Designing a minibinder against a bacterial transcriptional regulator

The target is a bacterial transcriptional regulator, or possibly one domain of it, with this sequence: MPKLDLSQIEPHIGSNYPAPFDTPCKARSGLRLSEAGEVTQFGANLMTLSPGAWSSQRHHHSTEDEIVMIISGHPTLYESSTGVPLSPGDVTVHPMGNGIGHHMKNETDADVIYLVVGGRNPETDSAVYPDIDLDLPANGTPDRIYQHKDGTPY

The starting design is a 92-residue minibinder: SDDGGGQTIPQRRAEDLRNAEFFLEAMQKLIRDAKGLSEENRRQLQELRAELLRQYNRAKREPTPANFKQLRRLIARSFFLARRVRADLRAQ

This is the structural model for those sequences.
């Protein structure tokens, strides 16, 4: 069916980050639209952030571009310590390989909903987390492992 | 999106227990503190919180795949109940 029935998609609550980096992301929900629709060349997720939740840890990707469109609510985009407030209809773009970490925070008392679309290159992509002792390097397989920046496992 | 890293089974289970603890507290704060909470929403929060606590203790005592699957289902229900309750409070 070309129209997805969103009610049939199992939501993912929280994140896969190791403790303590999971804490600010616990009150987020994601519907993995691309997987549900068997779309394979990129990922697309419908995300909900409860008040106080972060979209992610601040990060950038080596081989995966990312585009975000705000559907509802007013998250704040952070690429540095200075935030940029966003509104429904706003779009943010995050080209791969530019070294600019990004994430959003819901600093309001209402839910935020956004669509995020990104490249899907799990065998070649590295994610870098500038603010914390966390790394997700490419390893030539789709099964990447979170580690310390010195390369040791959590 | 940033969803690419894997976890071992023990890491996933520890995270599930921490998420359950988070939602137990979040629902308790709504029950205690929300101004204008309807009796129906209070009852639903109380009932789901009790169910989550029971499953949390069961999964800790008997760490089986089925018990953690059920725990994750209750975590998701807690997220969406809390979302609905917040929407109701804003509409007042």
């Amino acid at each position: 069916m070309p129209k997805l029935d969103l009610s049939q998609i199992e939501p993912h609550i929280g994140s896969n980050y190791p403790a303590p980096f999971d804490t600010p992301c616990k009150a987020r929900s994601g519907l993995r639209l691309s997987e549900a629709g068997e779309v394979t060349q990129f990922g697309a997720n419908l995300m909900t952030l409860s008040p106080g939740a972060w979209s992610s840890q601040r990060h950038h990707h080596s081989t995966e571009d990312e585009i975000v469109m705000i559907i509802s609510g007013h998250p704040t985009l952070y690429e540095s310590s200075t935030g940029v407030p966003l509104s429904p209809g706003d779009v943010t773009v995050h080209p791969m390989g530019n070294g600019i970490g990004h994430h959003m925070k819901n600093e309001t008392d209402a839910d935020v909903i956004y669509l995020v679309v990104g490249g899907r290159n799990p065998e070649t992509d590295s994610a870098v987390y500038p603010d914390i002792d966390l790394d997700l390097p490419a390893n030539g397989t789709p099964d990447r492992i979170y580690q310390h920046k010195d390369g040791t496992p959590y | 999106s940033d969803d690419g890293g894997g976890q071992t089974i023990p890491q996933r289970r520890a995270e599930d227990l921490r998420n359950a603890e988070f939602f137990l507290e979040a629902m308790q704060k709504l029950i205690r503190d929300a101004k204008g909470l309807s009796e129906e929403n209070r009852r639903q929060l109380q009932e789901l919180r009790a169910e989550l606590l029971r499953q949390y203790n069961r999964a800790k005592r008997e760490p089986t795949p089925a018990n953690f699957k059920q725990l994750r289902r209750l975590i998701a229900r807690s997220f969406f109940l809390a979302r609905r309750v917040r929407a109701d409070l804003r509409a007042q």

All structures and effects described here are computed rather than measured, so they remain unverified predictions.

Step 1 is R83A, in the binder's third helix. R83 lies against target T48 and forms a salt bridge with target D111. The mutation is predicted to be beneficial, and this design becomes the template, the best so far, on which further mutations are made. A83 only grazes D111, while binder D3 gains a hydrogen bond to the backbone of target N16. A salt bridge need not be a net gain: confining a long, charged side chain here may cost more than the pairing returns.

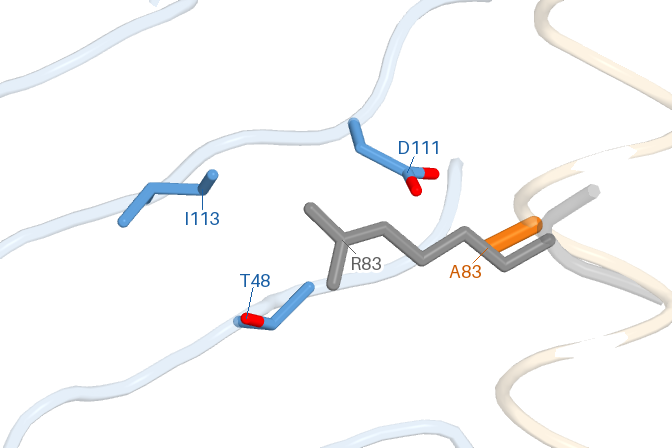
R83A beside target T48, D111 and I113, with the old side chain in gray, the new one in orange and target residues in blue. Throughout, dashed lines are the polar contacts of just the one model drawn; the text counts only contacts that most of the models share.

Step 2, A87R, moves one turn along the same helix to an alanine with no lasting target contact. The variant comes out ahead in the prediction and takes over as the template. R87 brushes target D111, and the hydrogen bond that binder D3 had gained disappears. The likely benefit is electrostatic, with positive charge returning near D111, perhaps from a roomier position.

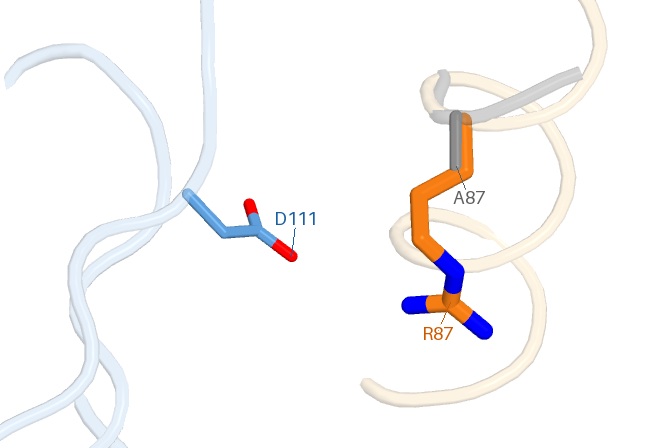
A87R shown with target D111.

Step 3 is A82L, at another third-helix alanine that does not engage the target. Predicted binding is much weaker, so A82 stays. The leucine makes no stable target contact either, but binder R86 loses its hold on target P51 and D111. The added bulk may disturb the binder's own packing and shift the helix.

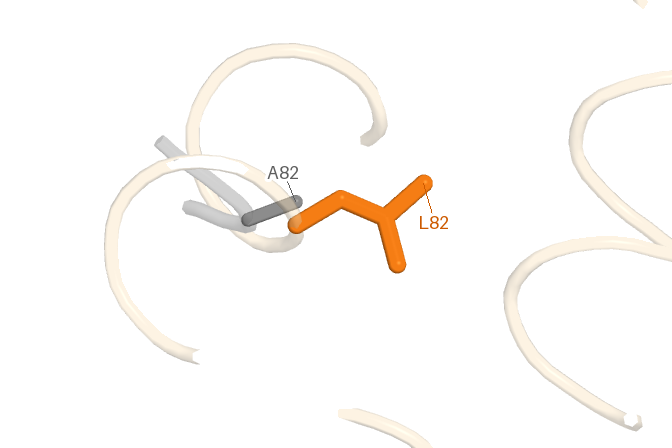
A82L, with no target residue near enough to be drawn.

Step 4 makes the mutation R86I. In the template, R86 hydrogen-bonds to target S50, rests against P51 and pairs with the charge of D111. The change is predicted to be strongly deleterious and is discarded. The variant has no reliable modelled placement on the target, so its contacts cannot be read. Isoleucine offers neither charge nor a side-chain hydrogen bond donor, and probably cannot replace arginine at this polar patch.

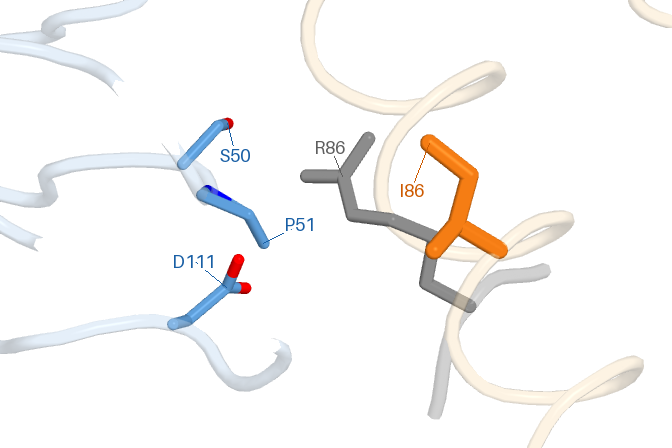
R86I near target S50, P51 and D111.

Step 5, Q46E, alters a glutamine in the binder's second helix that has no regular contact with the target. Predicted binding is essentially unchanged, and the template keeps Q46. The glutamate also stays out of the interface, which is presumably why its charge matters little.

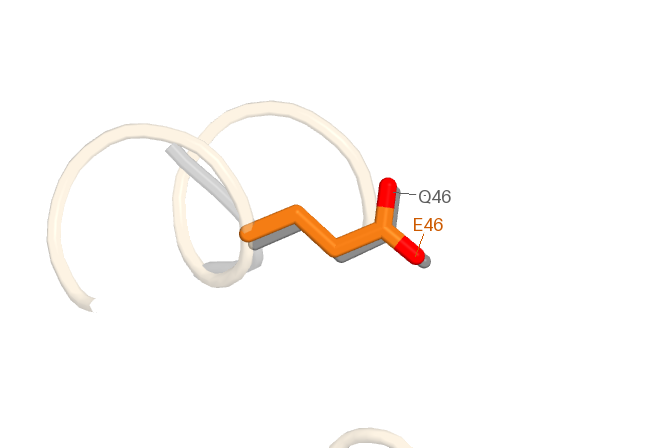
Q46E, with no target residue within drawing range.

Step 6 is F80N, replacing a third-helix phenylalanine that leans on target P11. The mutation is predicted to be neutral and is not carried forward. N80 has no persistent partner on the target. Since the contact with P11 can go at little cost, it appears to be peripheral.

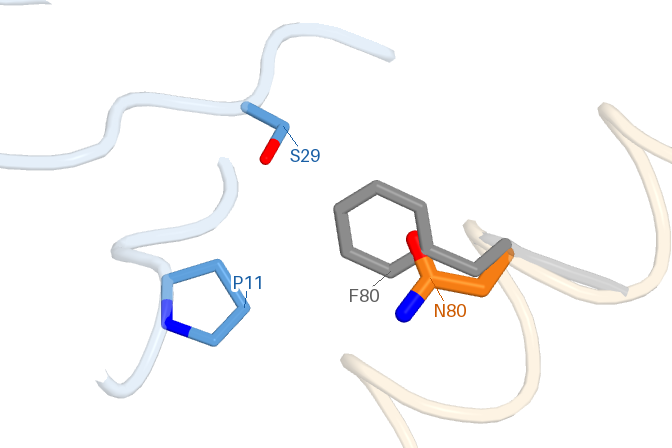
F80N with target P11 and S29.

Step 7, Q7Y, lies in the binder's N-terminal loop, where Q7 sits against target N16. The variant comes out far behind in the prediction, and Q7 is retained. Y7 still touches N16. Elsewhere, binder E15 gains contact with target D22 and a salt bridge to K26, and binder A76 meets target P11. These contacts do not explain the loss, though a rigid ring may suit the loop less well than a flexible amide.

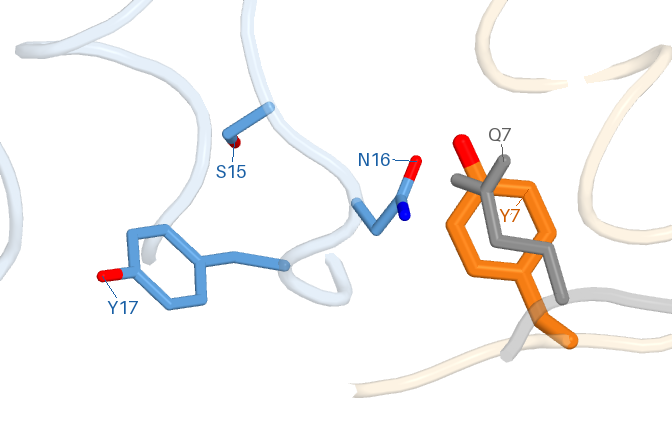
Q7Y alongside target S15, N16 and Y17.

Step 8 is F22M, in the binder's first helix, where the ring of F22 lies across target K26 and A27. Predicted binding is sharply reduced, so the template stands. The prediction finds no dependable arrangement for this complex. Methionine is hydrophobic too, but it probably cannot reproduce the broad, flat face that phenylalanine presents to the lysine's hydrocarbon stem and the alanine.

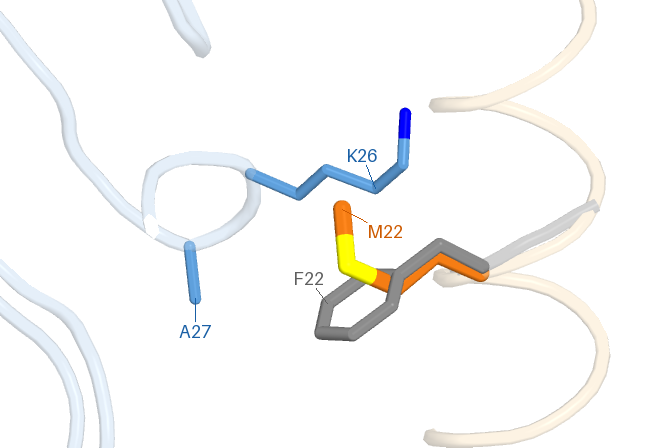
F22M near target K26 and A27, with the variant superimposed on the earlier design's pose.

Step 9 introduces G5D into the N-terminal loop. The backbone of G5 forms a hydrogen bond with target N16. The mutation is predicted to be highly deleterious and is dropped. D5 makes only glancing contact with N16, binder D2 stops resting on target Y17, and binder D3 loses a salt bridge to target R28. Glycine's small size and backbone freedom probably let the loop settle in a way that aspartate prevents.

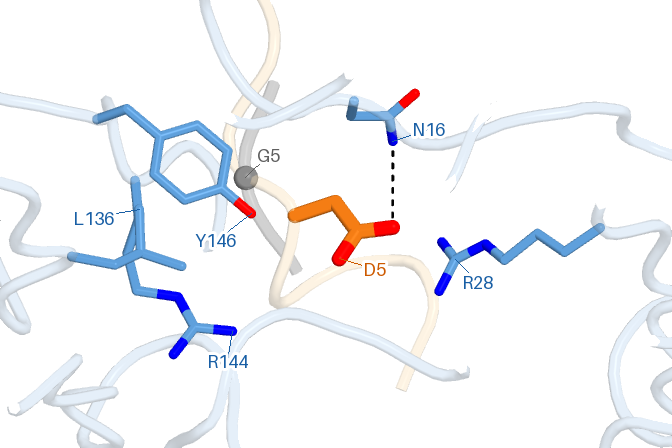
G5D among target N16, R28, L136, R144 and Y146.

Step 10 is E15N, in the first helix, where the negative charge of E15 sits close to that of target D22. Predicted binding is improved, and the variant becomes the new template. N15 forms a hydrogen bond to the backbone of target S15. The short, neutral amide likely helps both by removing repulsion and by finding a polar partner, although this step cannot separate those effects.

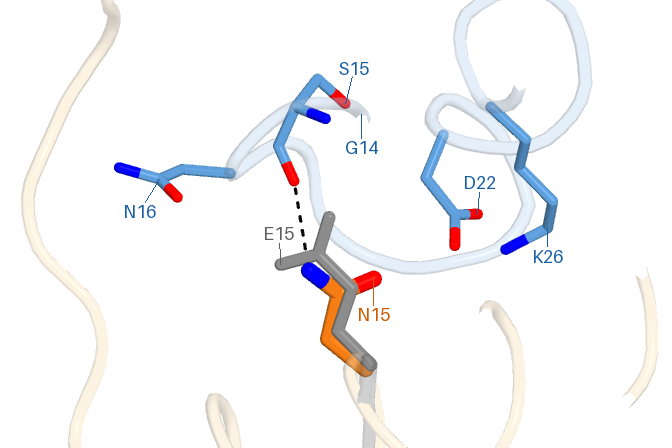
E15N with target G14, S15, N16, D22 and K26.

Step 11, N19F, is a turn further along that helix and replaces an asparagine hydrogen-bonded to target K26. This design falls far behind the template in the prediction and is set aside. F19 presses against target I13, G14 and K26, but the hydrogen bond to K26 is gone, as is the one from binder N15 to target S15. The ring seems to disrupt polar pairings that are worth more than its added surface.

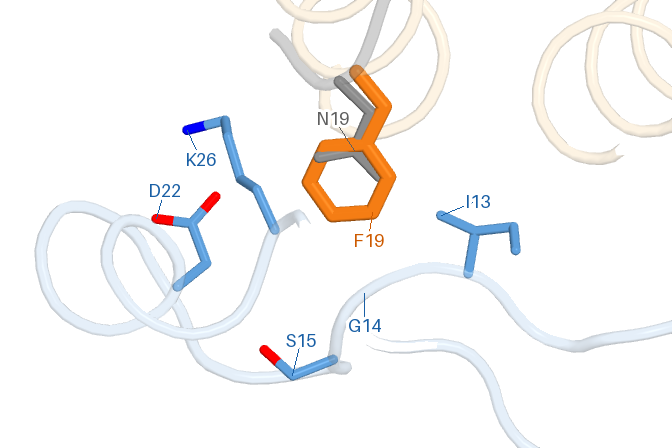
N19F facing target I13, G14, S15, D22 and K26.

Step 12 returns to the loop with Q7H. In the current template, Q7 both rests on target N16 and hydrogen-bonds to its backbone. Predicted binding is weaker, so glutamine again stays. H7 keeps both interactions, which leaves the loss without an evident cause. Taken with Q7Y, the result suggests that rings suit this position less well than glutamine.

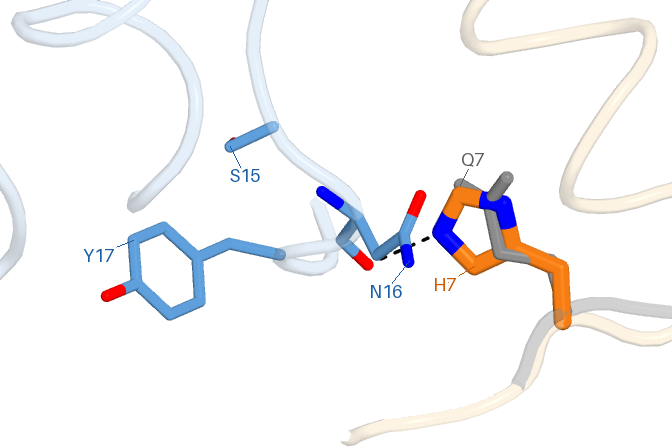
Q7H next to target S15, N16 and Y17.

Step 13 is F79L. From the third helix, F79 reaches target I13, A27, R28, S29 and T48. The prediction puts the variant well behind, by a large margin, and F79 is kept. L79 holds on to I13, A27 and S29 but no longer reaches R28 or T48. Leucine is probably too small to cover the surface that the aromatic ring spans.

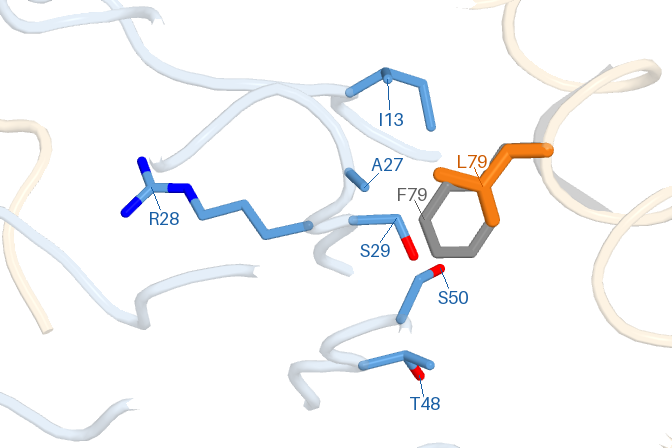
F79L against target I13, A27, R28, S29, T48 and S50.

Step 14, G4A, changes a loop glycine that lightly touches target L136, R144 and Y146. The effect is predicted to be neutral, and the template remains as it is. A4 skims the same residues while its neighbors rearrange. Binder D2 trades its side-chain interactions with target Y129 for a backbone hydrogen bond. Binder D3 loses its salt bridge to target R32 but gains a backbone hydrogen bond to N16 and contact with Y17. These exchanges appear to cancel.

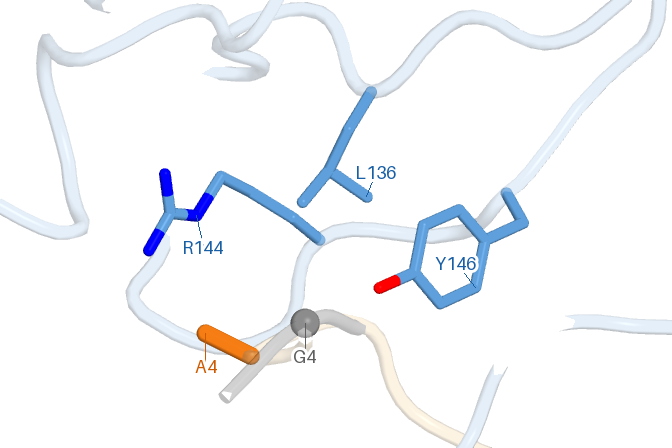
G4A near target L136, R144 and Y146.

Step 15 is N15Y, replacing the asparagine that hydrogen-bonds to the backbone of target S15. Predicted binding is greatly reduced, and N15 is retained. Y15 preserves that bond and lies against target G14, S15 and D22. However, binder N19 switches its hydrogen bond from target K26 to the backbone of I13, binder A76 meets target P11, and binder R86 loses its salt bridge to target D111. Such distant changes suggest that the bulky ring nudges the whole binder out of position.

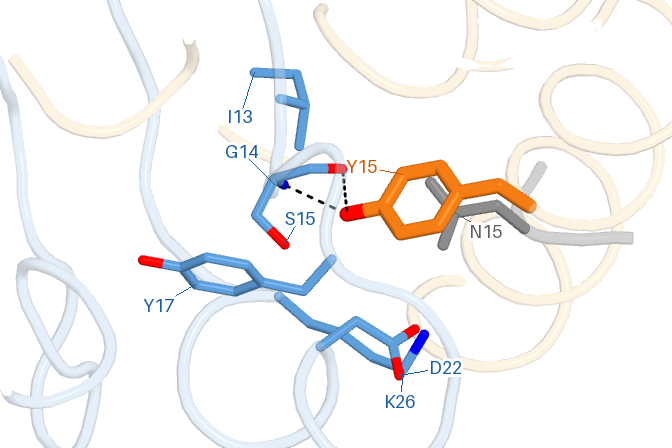
N15Y with target I13, G14, S15, Y17, D22 and K26.

The best design overall is the template from step 10, carrying R83A, A87R and E15N: SDDGGGQTIPQRRANDLRNAEFFLEAMQKLIRDAKGLSEENRRQLQELRAELLRQYNRAKREPTPANFKQLRRLIARSFFLAARVRRDLRAQ

It comes out far ahead of the starting design in the prediction, and its interface is modelled with confidence. In this complex, binder R87 forms a salt bridge with target D111.

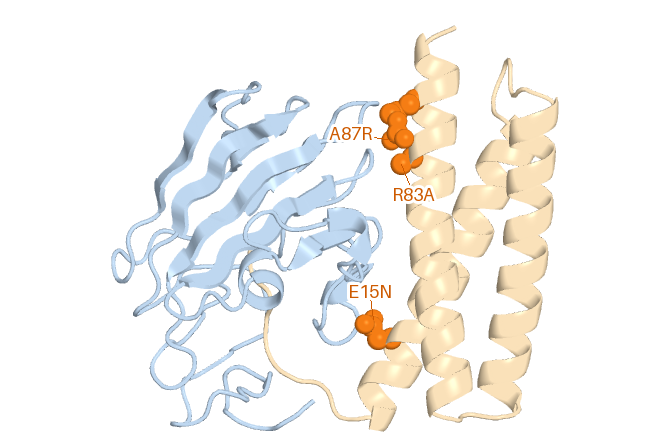
The final complex, with the target in pale blue, the binder in pale orange and side chains that differ from the start as orange spheres.

For this target, the predictions favor phenylalanine at binder positions 22 and 79, covering the surface around target I13, K26 to S29, and T48. Smaller hydrophobic replacements fare poorly at both, whereas the ring at 80 seems dispensable. Near target D111, they favor arginine at 86 and 87, with alanine over arginine at 83. Binder R90 also pairs with target D109, though it is untested.

Along target S15, N16 and K26, the predictions favor polar amides: binder Q7, N15 and N19. They also favor glycine at 5, in the loop whose backbone bonds to target N16, R144 and Y146, while position 4 tolerates alanine. They argue against rings at binder positions 7, 15 and 19, a negative charge at 5 or 15, and extra bulk at 82, even though that position makes no steady contact with the target.